Client: The target is a DUF2513 domain-containing protein from an unclassified Fibrobacter: MKRDMDLIREIMQDIERTPAGEIWDGEKFAASRNRADVVYTVRLLEQHGFISECTDDTFNGIDFRGCRVDILPTGYDFLDASRNNTLWQKFKDKIKNETPAFTLKLAVELLFKMAGEGLLG

The starting nanobody is: QVQLVESGGGLVQAGGSLRLSCTASGRTSSIGSVAWFRQAPGKERDRVSAITSIVDLTWYHDSVKGRFTISRDNAKNTVYLQMNSLKPEDTAVYYCAASLYHLAKPESRYQYWGQGTQVTVSS

Modelled complex:
């Protein structure tokens, strides 16, 4: 399944906007979207260390856990690097023709390189 | 946890060079970035240079750009600061600091600190 960088950013920003002490409402986020894409993308973020584990398999499918999801250091790095919309569009343009072998890890490394010099300074 | 040990400080004449080393031990795989800070007497501590672990991104404060070079030797868990064309205003205690974040900017993002090493540049 092809990753959706815009969905990745939207999920991370929605988690970031969750008030302190509250649980991220992944079902509400998914209600206006393709749920399978949201679930796939959240699991991708868990696997790559952007967020703590926040999905659970149930008898009848996949459900978002009712526990607090934490944004991990790499997740915060991504939020910082992806916040500027002009840079975000340039980043997406650079990767839109990449082969299936171009991983999320490589995409994130490119984004960090494009944004990082400004963000480090 | 992570421990950082600086070395390479000392006294040098203006125009000279020094190479600072910062060797990390402990849970070093968690380090996202390393920076050098410096603090002159009566001044705030300022970030001088930084390097990330995920890409070869480096940053330099304008006051040292072109004179200082930060580099990493992953096999030795060591970050270096090569300081060339030193000036009396470079005199300070230099600190190595490490962050879990790759793109750490404010001092509060650096969780681990070395003890500091004195650099003195005589005129």
């Amino acid at each position: 399944m092809k990753r959706d960088m815009d969905l990745i950013r939207e999920i991370m920003q929605d988690i970031e906007r969750t008030p302190a002490g509250e649980i991220w409402d992944g079902e509400k986020f998914a209600a206006s979207r393709n749920r399978a894409d949201v679930v796939y993308t959240v699991r991708l973020l868990e696997q790559h260390g952007f967020i703590s584990e926040c999905t659970d398999d149930t008898f009848n499918g996949i459900d978002f856990r009712g526990c607090r999801v934490d944004i991990l250091p790499t997740g915060y790095d991504f939020l910082d690097a992806s916040r500027n919309n002009t840079l975000w569009q340039k980043f997406k343009d650079k990767i839109k023709n990449e082969t299936p072998a171009f991983t999320l890890k490589l995409a994130v490394e490119l984004l960090f390189k494009m944004a990082g010099e400004g963000l480090l300074g | 946890q992570v421990q950082l040990v600086e070395s390479g400080g000392g006294l040098v004449q203006a125009g000279g060079s020094l190479r600072l080393s910062c060797t990390a031990s402990g849970r070093t795989s968690s380090i996202g970035s390393v920076a050098w800070f410096r603090q002159a007497p009566g001044k705030e501590r300022d970030r001088v240079s930084a390097i990330t672990s995920i890409v070869d991104l480096t940053w330099y404060h304008d006051s040292v750009k072109g004179r200082f070079t930060i580099s990493r030797d992953n096999a030795k868990n060591t970050v270096y600061l090569q300081m060339n064309s030193l000036k009396p205003e470079d005199t300070a205690v230099y600190y190595c600091a490490a962050s879990l974040y790759h793109l750490a900017k404010p001092e509060s993002r650096y969780q681990y600190w070395g003890q500091g090493t004195q650099v003195t540049v005589s005129s």

Consultant: Every structure and outcome discussed here is a computed prediction, with no experimental test behind it.

Client: With each chain numbered sequentially, the first mutation is p.Lys105Arg in the nanobody's CDR3. Lys105 rests against target Gly121 and hydrogen-bonds to its backbone. Assess whether the change damages predicted binding.

Consultant: It doesn't; predicted binding is stable. Arginine keeps both interactions and also touches target Leu120, so one long, positive side chain seems to stand in for the other. The starting design remains the template, the best so far, on which the next variant is built.

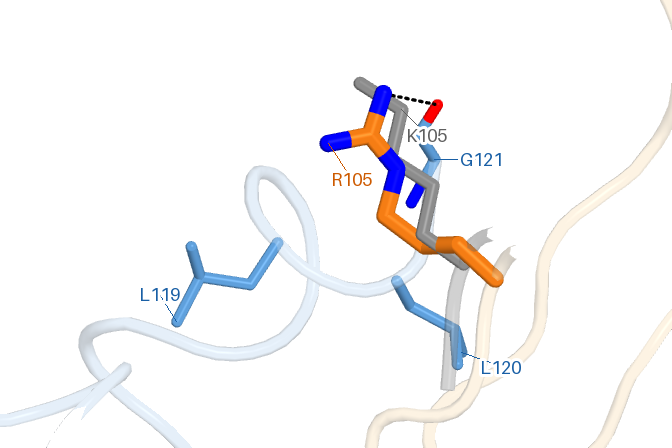
The p.Lys105Arg site, with the old side chain gray, the new one orange, and target Leu119, Leu120 and Gly121 blue. Only one of the repeated predictions is pictured each time, with dashes for its possible hydrogen bonds; a bond that most other predictions lack is treated as absent in the text.

Client: In CDR3, Leu103 contacts target Asp77, Phe112 and Leu120, and its backbone hydrogen-bonds to Asp77. Is p.Leu103Trp a predicted upgrade over the template?

Consultant: Yes, it's an upgrade, and it becomes the template. Trp103 hydrogen-bonds to the backbone of Asp77 and lies against target Asp77, Asp80, Phe112, Gly116 and Leu119. The broad indole probably fills the space between two helical stretches better, with Gly116 leaving it room. The gain comes even though binder Arg109 loses its salt bridge to Asp80 and binder Ile54 leaves Phe112.

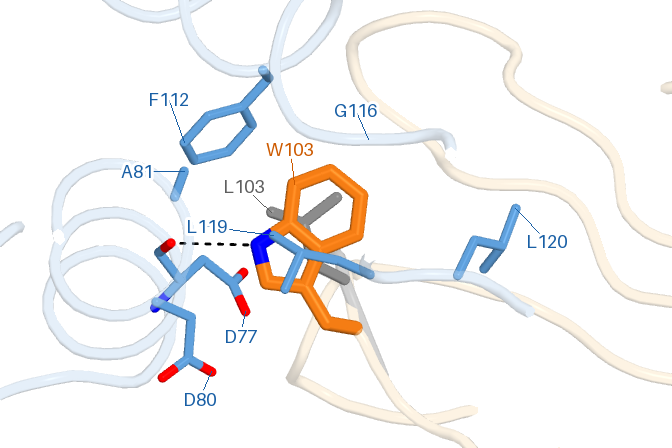
The p.Leu103Trp site among target Asp77, Asp80, Phe112, Gly116 and Leu119.

Client: Trp103 now spans the target from Asp77 and Asp80 to Phe112, Gly116 and Leu119. What is the net effect of p.Trp103Tyr?

Consultant: A net loss in predicted binding, so tryptophan stays. Tyrosine hydrogen-bonds to the backbone of Phe112 and reaches target Leu120, and binder Arg109 regains its salt bridge, but position 103 no longer meets Asp80 or Gly116. Like leucine, the single ring may cover this surface less fully.

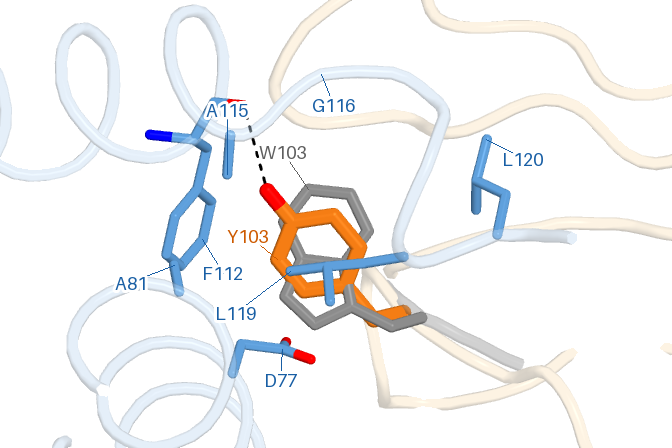
The p.Trp103Tyr site with target Asp77, Phe112, Leu119 and Leu120.

Client: Next, p.Leu57Asp comes with p.Tyr101Arg. Leu57 in CDR2 touches target Gly116, and Tyr101 in CDR3 lies on target Pro73 and Tyr76. I need a binder at least as good as the template. Does this variant clear that bar?

Consultant: No, it is predicted to fall far short. No reliable bound arrangement emerges, so there are no new contacts to read. Placing charges at two packing positions is a plausible cause, but the blame can't be divided between them.

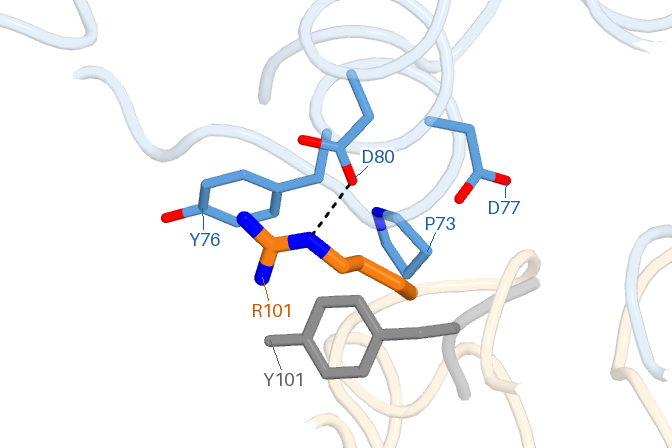
The p.Tyr101Arg site beside target Pro73, Tyr76, Asp77 and Asp80.

Client: Val55 in CDR2 sits against target Glu109, Phe112 and Lys113. Assess whether p.Val55Gln damages predicted binding.

Consultant: It does; predicted binding suffers badly. Glutamine retains only Lys113, and binder His102 loses Phe112, although Ile54 regains that ring and Arg109 its salt bridge. A longer, polar side chain probably fits poorly against the aromatic ring and the hydrocarbon stems of its charged neighbors.

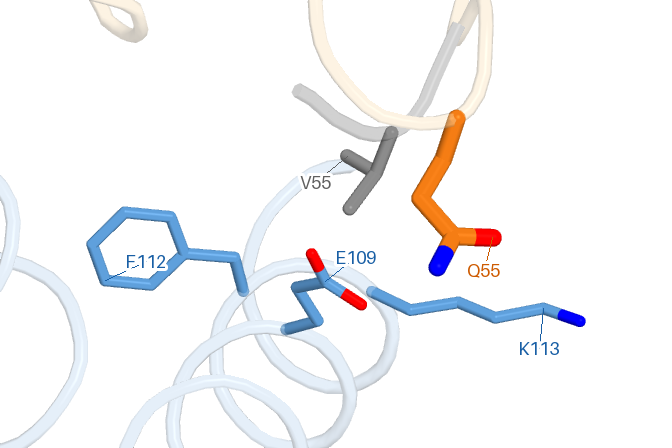
The p.Val55Gln site facing target Glu109, Phe112 and Lys113.

Client: The mutation p.Val55Trp replaces the same valine on Glu109, Phe112 and Lys113. Is it an upgrade?

Consultant: No, it's a large predicted downgrade. Tryptophan touches Glu109 and Lys113 but misses Phe112. Elsewhere in the binder, Ile54 loses Glu109 and His102 loses Phe112, while Trp103 gains target Leu120 and the Arg109 salt bridge returns. Together with glutamine, this suggests that the site needs something compact as well as nonpolar.

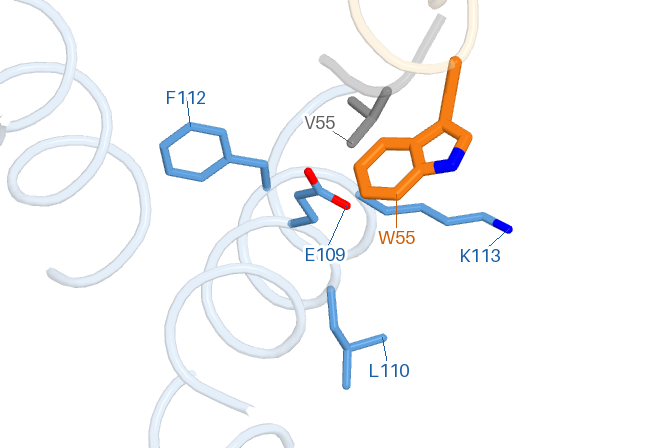
The p.Val55Trp site with target Glu109, Leu110, Phe112 and Lys113.

Client: Binder Leu57 lies over target Gly116. What is the net effect of p.Leu57Glu?

Consultant: A net loss in modelled binding. Glutamate still meets Gly116, while binder Trp103 trades target Asp80 for Leu120 and Ile54 picks up Phe112. Glycine offers no side chain to pair with a carboxylate, and nearby target Glu117 may repel it.

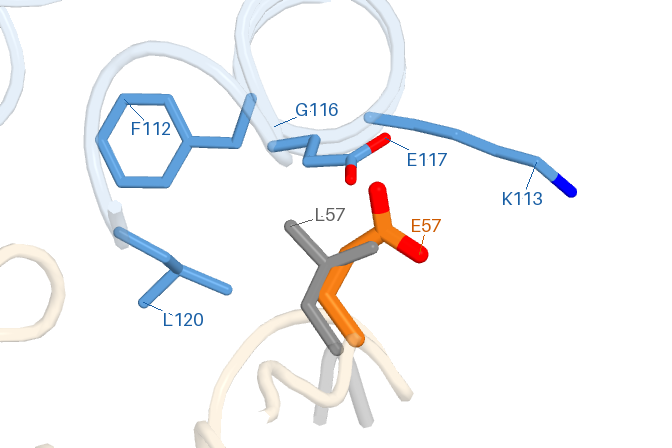
The p.Leu57Glu site near target Lys113, Gly116 and Glu117.

Client: Ile54 in CDR2 touches target Glu109. I need something no worse than the template. Does p.Ile54Val clear that bar?

Consultant: Yes, it is predicted to match the template, which stays as it is. Valine keeps the Glu109 contact, so isoleucine's extra carbon appears to contribute little.

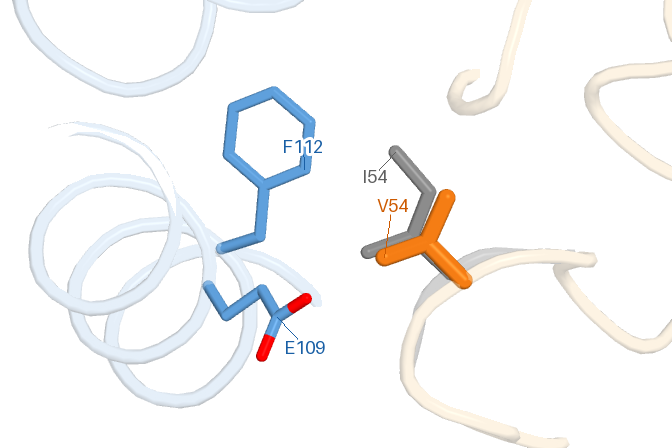
The p.Ile54Val site beside target Glu109 and Phe112.

Client: Back at binder Leu57, which rests on target Gly116, assess whether p.Leu57Pro damages predicted binding.

Consultant: It does; computed binding suffers severely. Proline still touches Gly116, so the contacts don't explain the drop. Its ring restricts the backbone and removes an amide hydrogen, which might distort this part of CDR2.

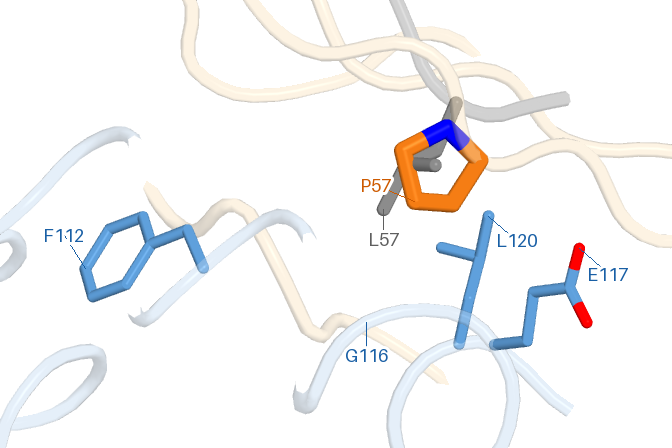
The p.Leu57Pro site with target Phe112, Gly116, Glu117 and Leu120.

Client: Thr52 in CDR2 contacts target Leu120, and binder Tyr101 contacts Pro73 and Tyr76. Is p.Thr52Arg together with p.Tyr101Lys an upgrade?

Consultant: No, it's a steep predicted downgrade, and the nanobody can't be placed on the target with confidence. Arginine may crowd Leu120, and lysine lacks a flat ring to lay on Pro73 and Tyr76. Either mutation, or both, could be responsible.

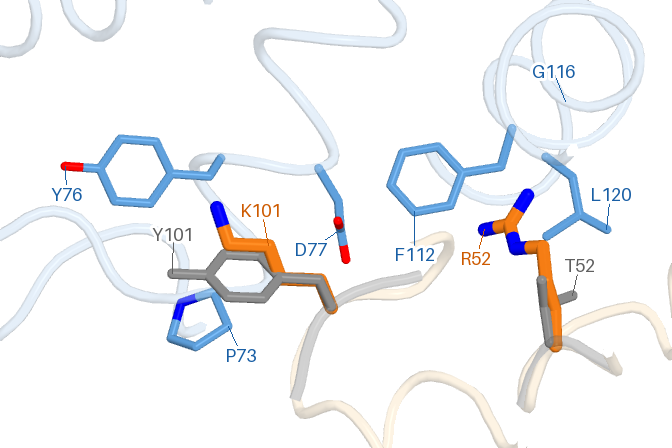
The p.Thr52Arg and p.Tyr101Lys variant laid onto the template's pose, with target Pro73, Tyr76, Phe112 and Leu120.

Client: What is the net effect of p.Thr52Ser alone, at that same threonine against target Leu120?

Consultant: A large net loss in predicted binding, again without a dependable pose. Serine keeps the hydroxyl and lacks only a methyl group. That methyl may be needed against Leu120, or threonine's branching may steady CDR2, but there are no contacts to settle it.

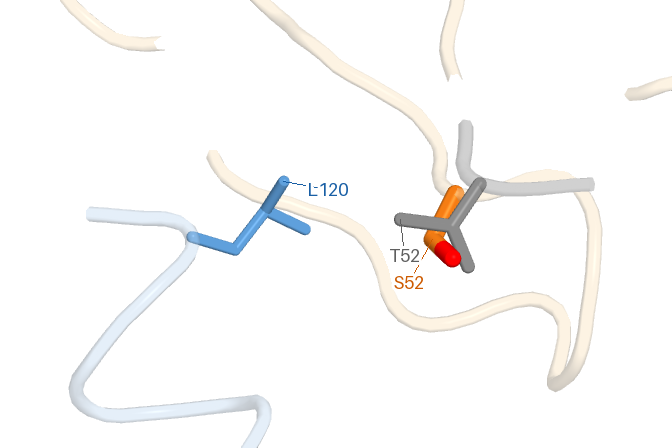
The p.Thr52Ser site next to target Leu120.

Client: With p.Leu57Tyr, a ring replaces the binder's leucine on target Gly116. My bar is still the template. Does this variant clear it?

Consultant: No, its predicted binding falls short. Tyrosine touches Gly116 and target Glu117. In the binder, Ala50 gains Leu120, Ile54 gains Phe112 and Arg109 recovers its salt bridge, but Trp103 loses Asp80. Added contacts needn't make a better fit, and the ring may unsettle the neighboring packing. Leucine stays.

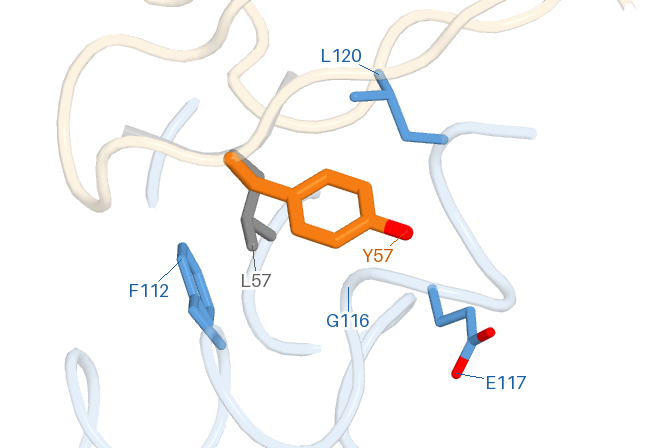
The p.Leu57Tyr site near target Phe112, Gly116, Glu117 and Leu120.

Client: In CDR3, Leu100 touches target Pro73, and Tyr101 touches both Pro73 and Tyr76. Assess whether p.Leu100Ile with p.Tyr101Trp damages predicted binding.

Consultant: It does; predicted binding suffers greatly, and the bound position becomes uncertain. Branching nearer the backbone at 100 or a bulkier ring at 101 could disturb the loop, but this pair doesn't separate those possibilities.

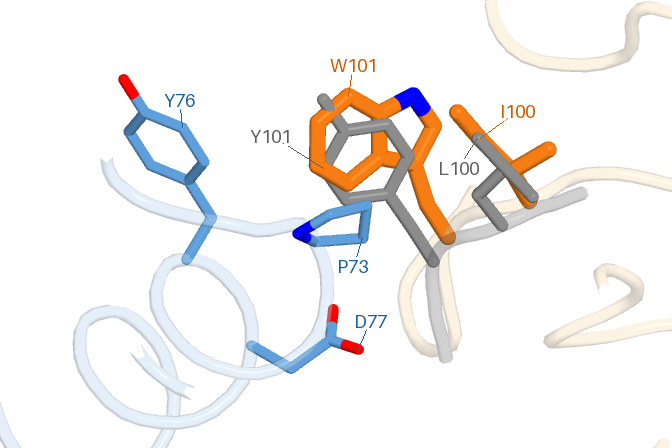
The p.Leu100Ile and p.Tyr101Trp sites with target Pro73, Tyr76 and Asp77.

Client: Is p.Leu100Lys, changing only that leucine on target Pro73, an upgrade?

Consultant: No, it's predicted to be a sideways move, so the template keeps leucine. Lysine also touches Pro73, probably through its hydrocarbon stem while the charged tip stays in water.

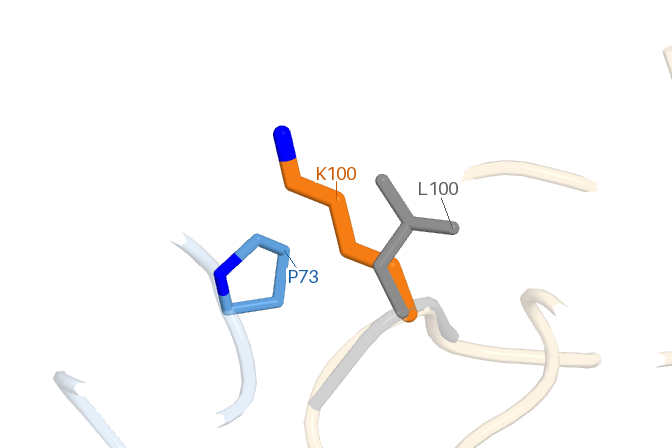
The p.Leu100Lys site beside target Pro73.

Client: Now p.Ile54Met comes with p.His102Arg. Binder Ile54 touches target Glu109. His102 in CDR3 lies against target Asp77 and Phe112, with its backbone hydrogen-bonded to Asp77. What is the net effect?

Consultant: A net gain in predicted binding, and both mutations join Trp103 in the template. Arg102 keeps histidine's interactions and adds a salt bridge to Asp77 and a hydrogen bond to target Thr74. Met54 reaches Phe112 as well as Glu109, while binder Val55 loses Phe112. Pairing a long, positive side chain with the aspartate is an attractive explanation, but neither mutation appears alone, so the credit belongs to the pair.

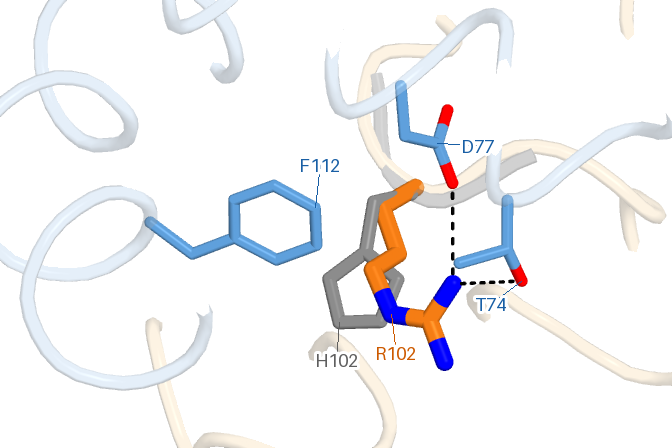
The p.His102Arg site among target Thr74, Asp77 and Phe112.

Client: Binder Val55 now touches target Glu109 and Lys113. I need at least the equal of this new template. Does p.Val55Pro clear that bar?

Consultant: Yes, it is predicted to surpass it, and becomes the template. Proline holds both contacts and adds Phe112, although binder Met54 leaves Phe112 and Leu57 leaves Gly116. Its compact, nonpolar ring seems to fit where glutamine and tryptophan don't, and it may also stiffen the loop in a useful shape. The contrast with position 57 shows how much proline depends on its setting.

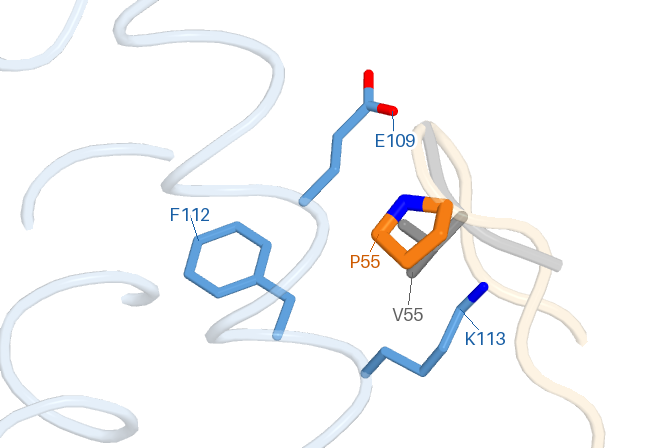
The p.Val55Pro site facing target Glu109, Phe112 and Lys113.

Client: Binder Tyr101 still rests on target Pro73 and Tyr76. Assess whether p.Tyr101Phe damages predicted binding.

Consultant: It doesn't; modelled binding is stable, and the template keeps tyrosine. Phenylalanine makes the same contacts, while binder Leu57 regains Gly116 and Lys105 loses a contact with Leu120. The ring appears to do the work, with little need for the hydroxyl.

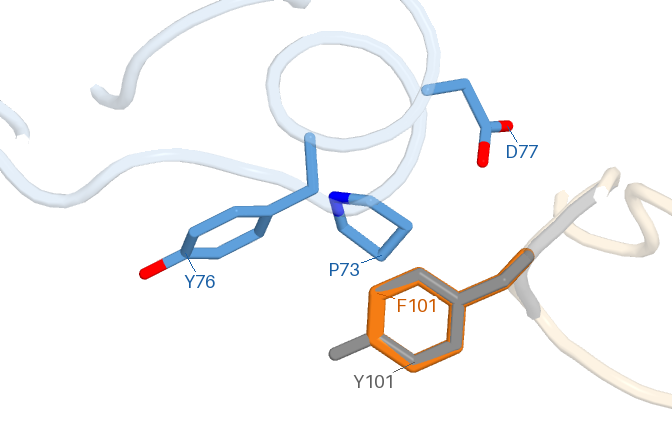
The p.Tyr101Phe site with target Pro73, Tyr76 and Asp77.

Client: Which design is best overall?

Consultant: The one carrying p.Ile54Met, p.Val55Pro, p.His102Arg and p.Leu103Trp. It is predicted to bind far better than the starting nanobody, with a confidently modelled interface. Its sequence is: QVQLVESGGGLVQAGGSLRLSCTASGRTSSIGSVAWFRQAPGKERDRVSAITSMPDLTWYHDSVKGRFTISRDNAKNTVYLQMNSLKPEDTAVYYCAASLYRWAKPESRYQYWGQGTQVTVSS

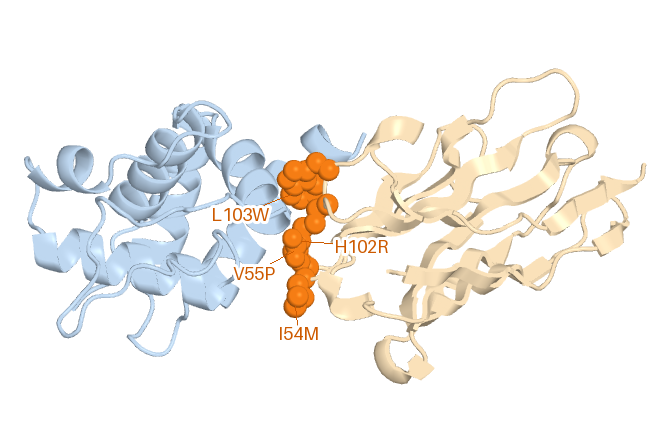
The whole final complex, with the target pale blue, the binder pale orange, and side chains that differ from the start as orange spheres.

Client: What does this target want from a binder?

Consultant: The predictions favor a CDR3 that covers target Asp77 and Phe112 together. That means tryptophan at binder position 103, ahead of leucine or tyrosine, and arginine at 102 reaching Asp77 and Thr74, though its benefit is seen only alongside Met54. Target Pro73 and Tyr76 suit tyrosine or phenylalanine at 101, while 100 accepts leucine or lysine.

In CDR2, they favor threonine at 52 against target Leu120, leucine at 57, and a compact nonpolar residue at 55, preferably proline. Position 54 appears more tolerant. Binder Arg47, Trp59 and Lys105 meet the end of the target chain around Leu120 and Gly121, and arginine also serves at 105.

They disfavor serine at 52, long polar or bulky residues at 55, and glutamate, proline or tyrosine at 57. Charged residues or tryptophan at 101 are suspect, though seen only in paired mutations. Restoring the salt bridge from binder Arg109 to target Asp80 rescues none of the variants that regain it, so the predictions appear to favor close fit against the helices over that extra charge pair.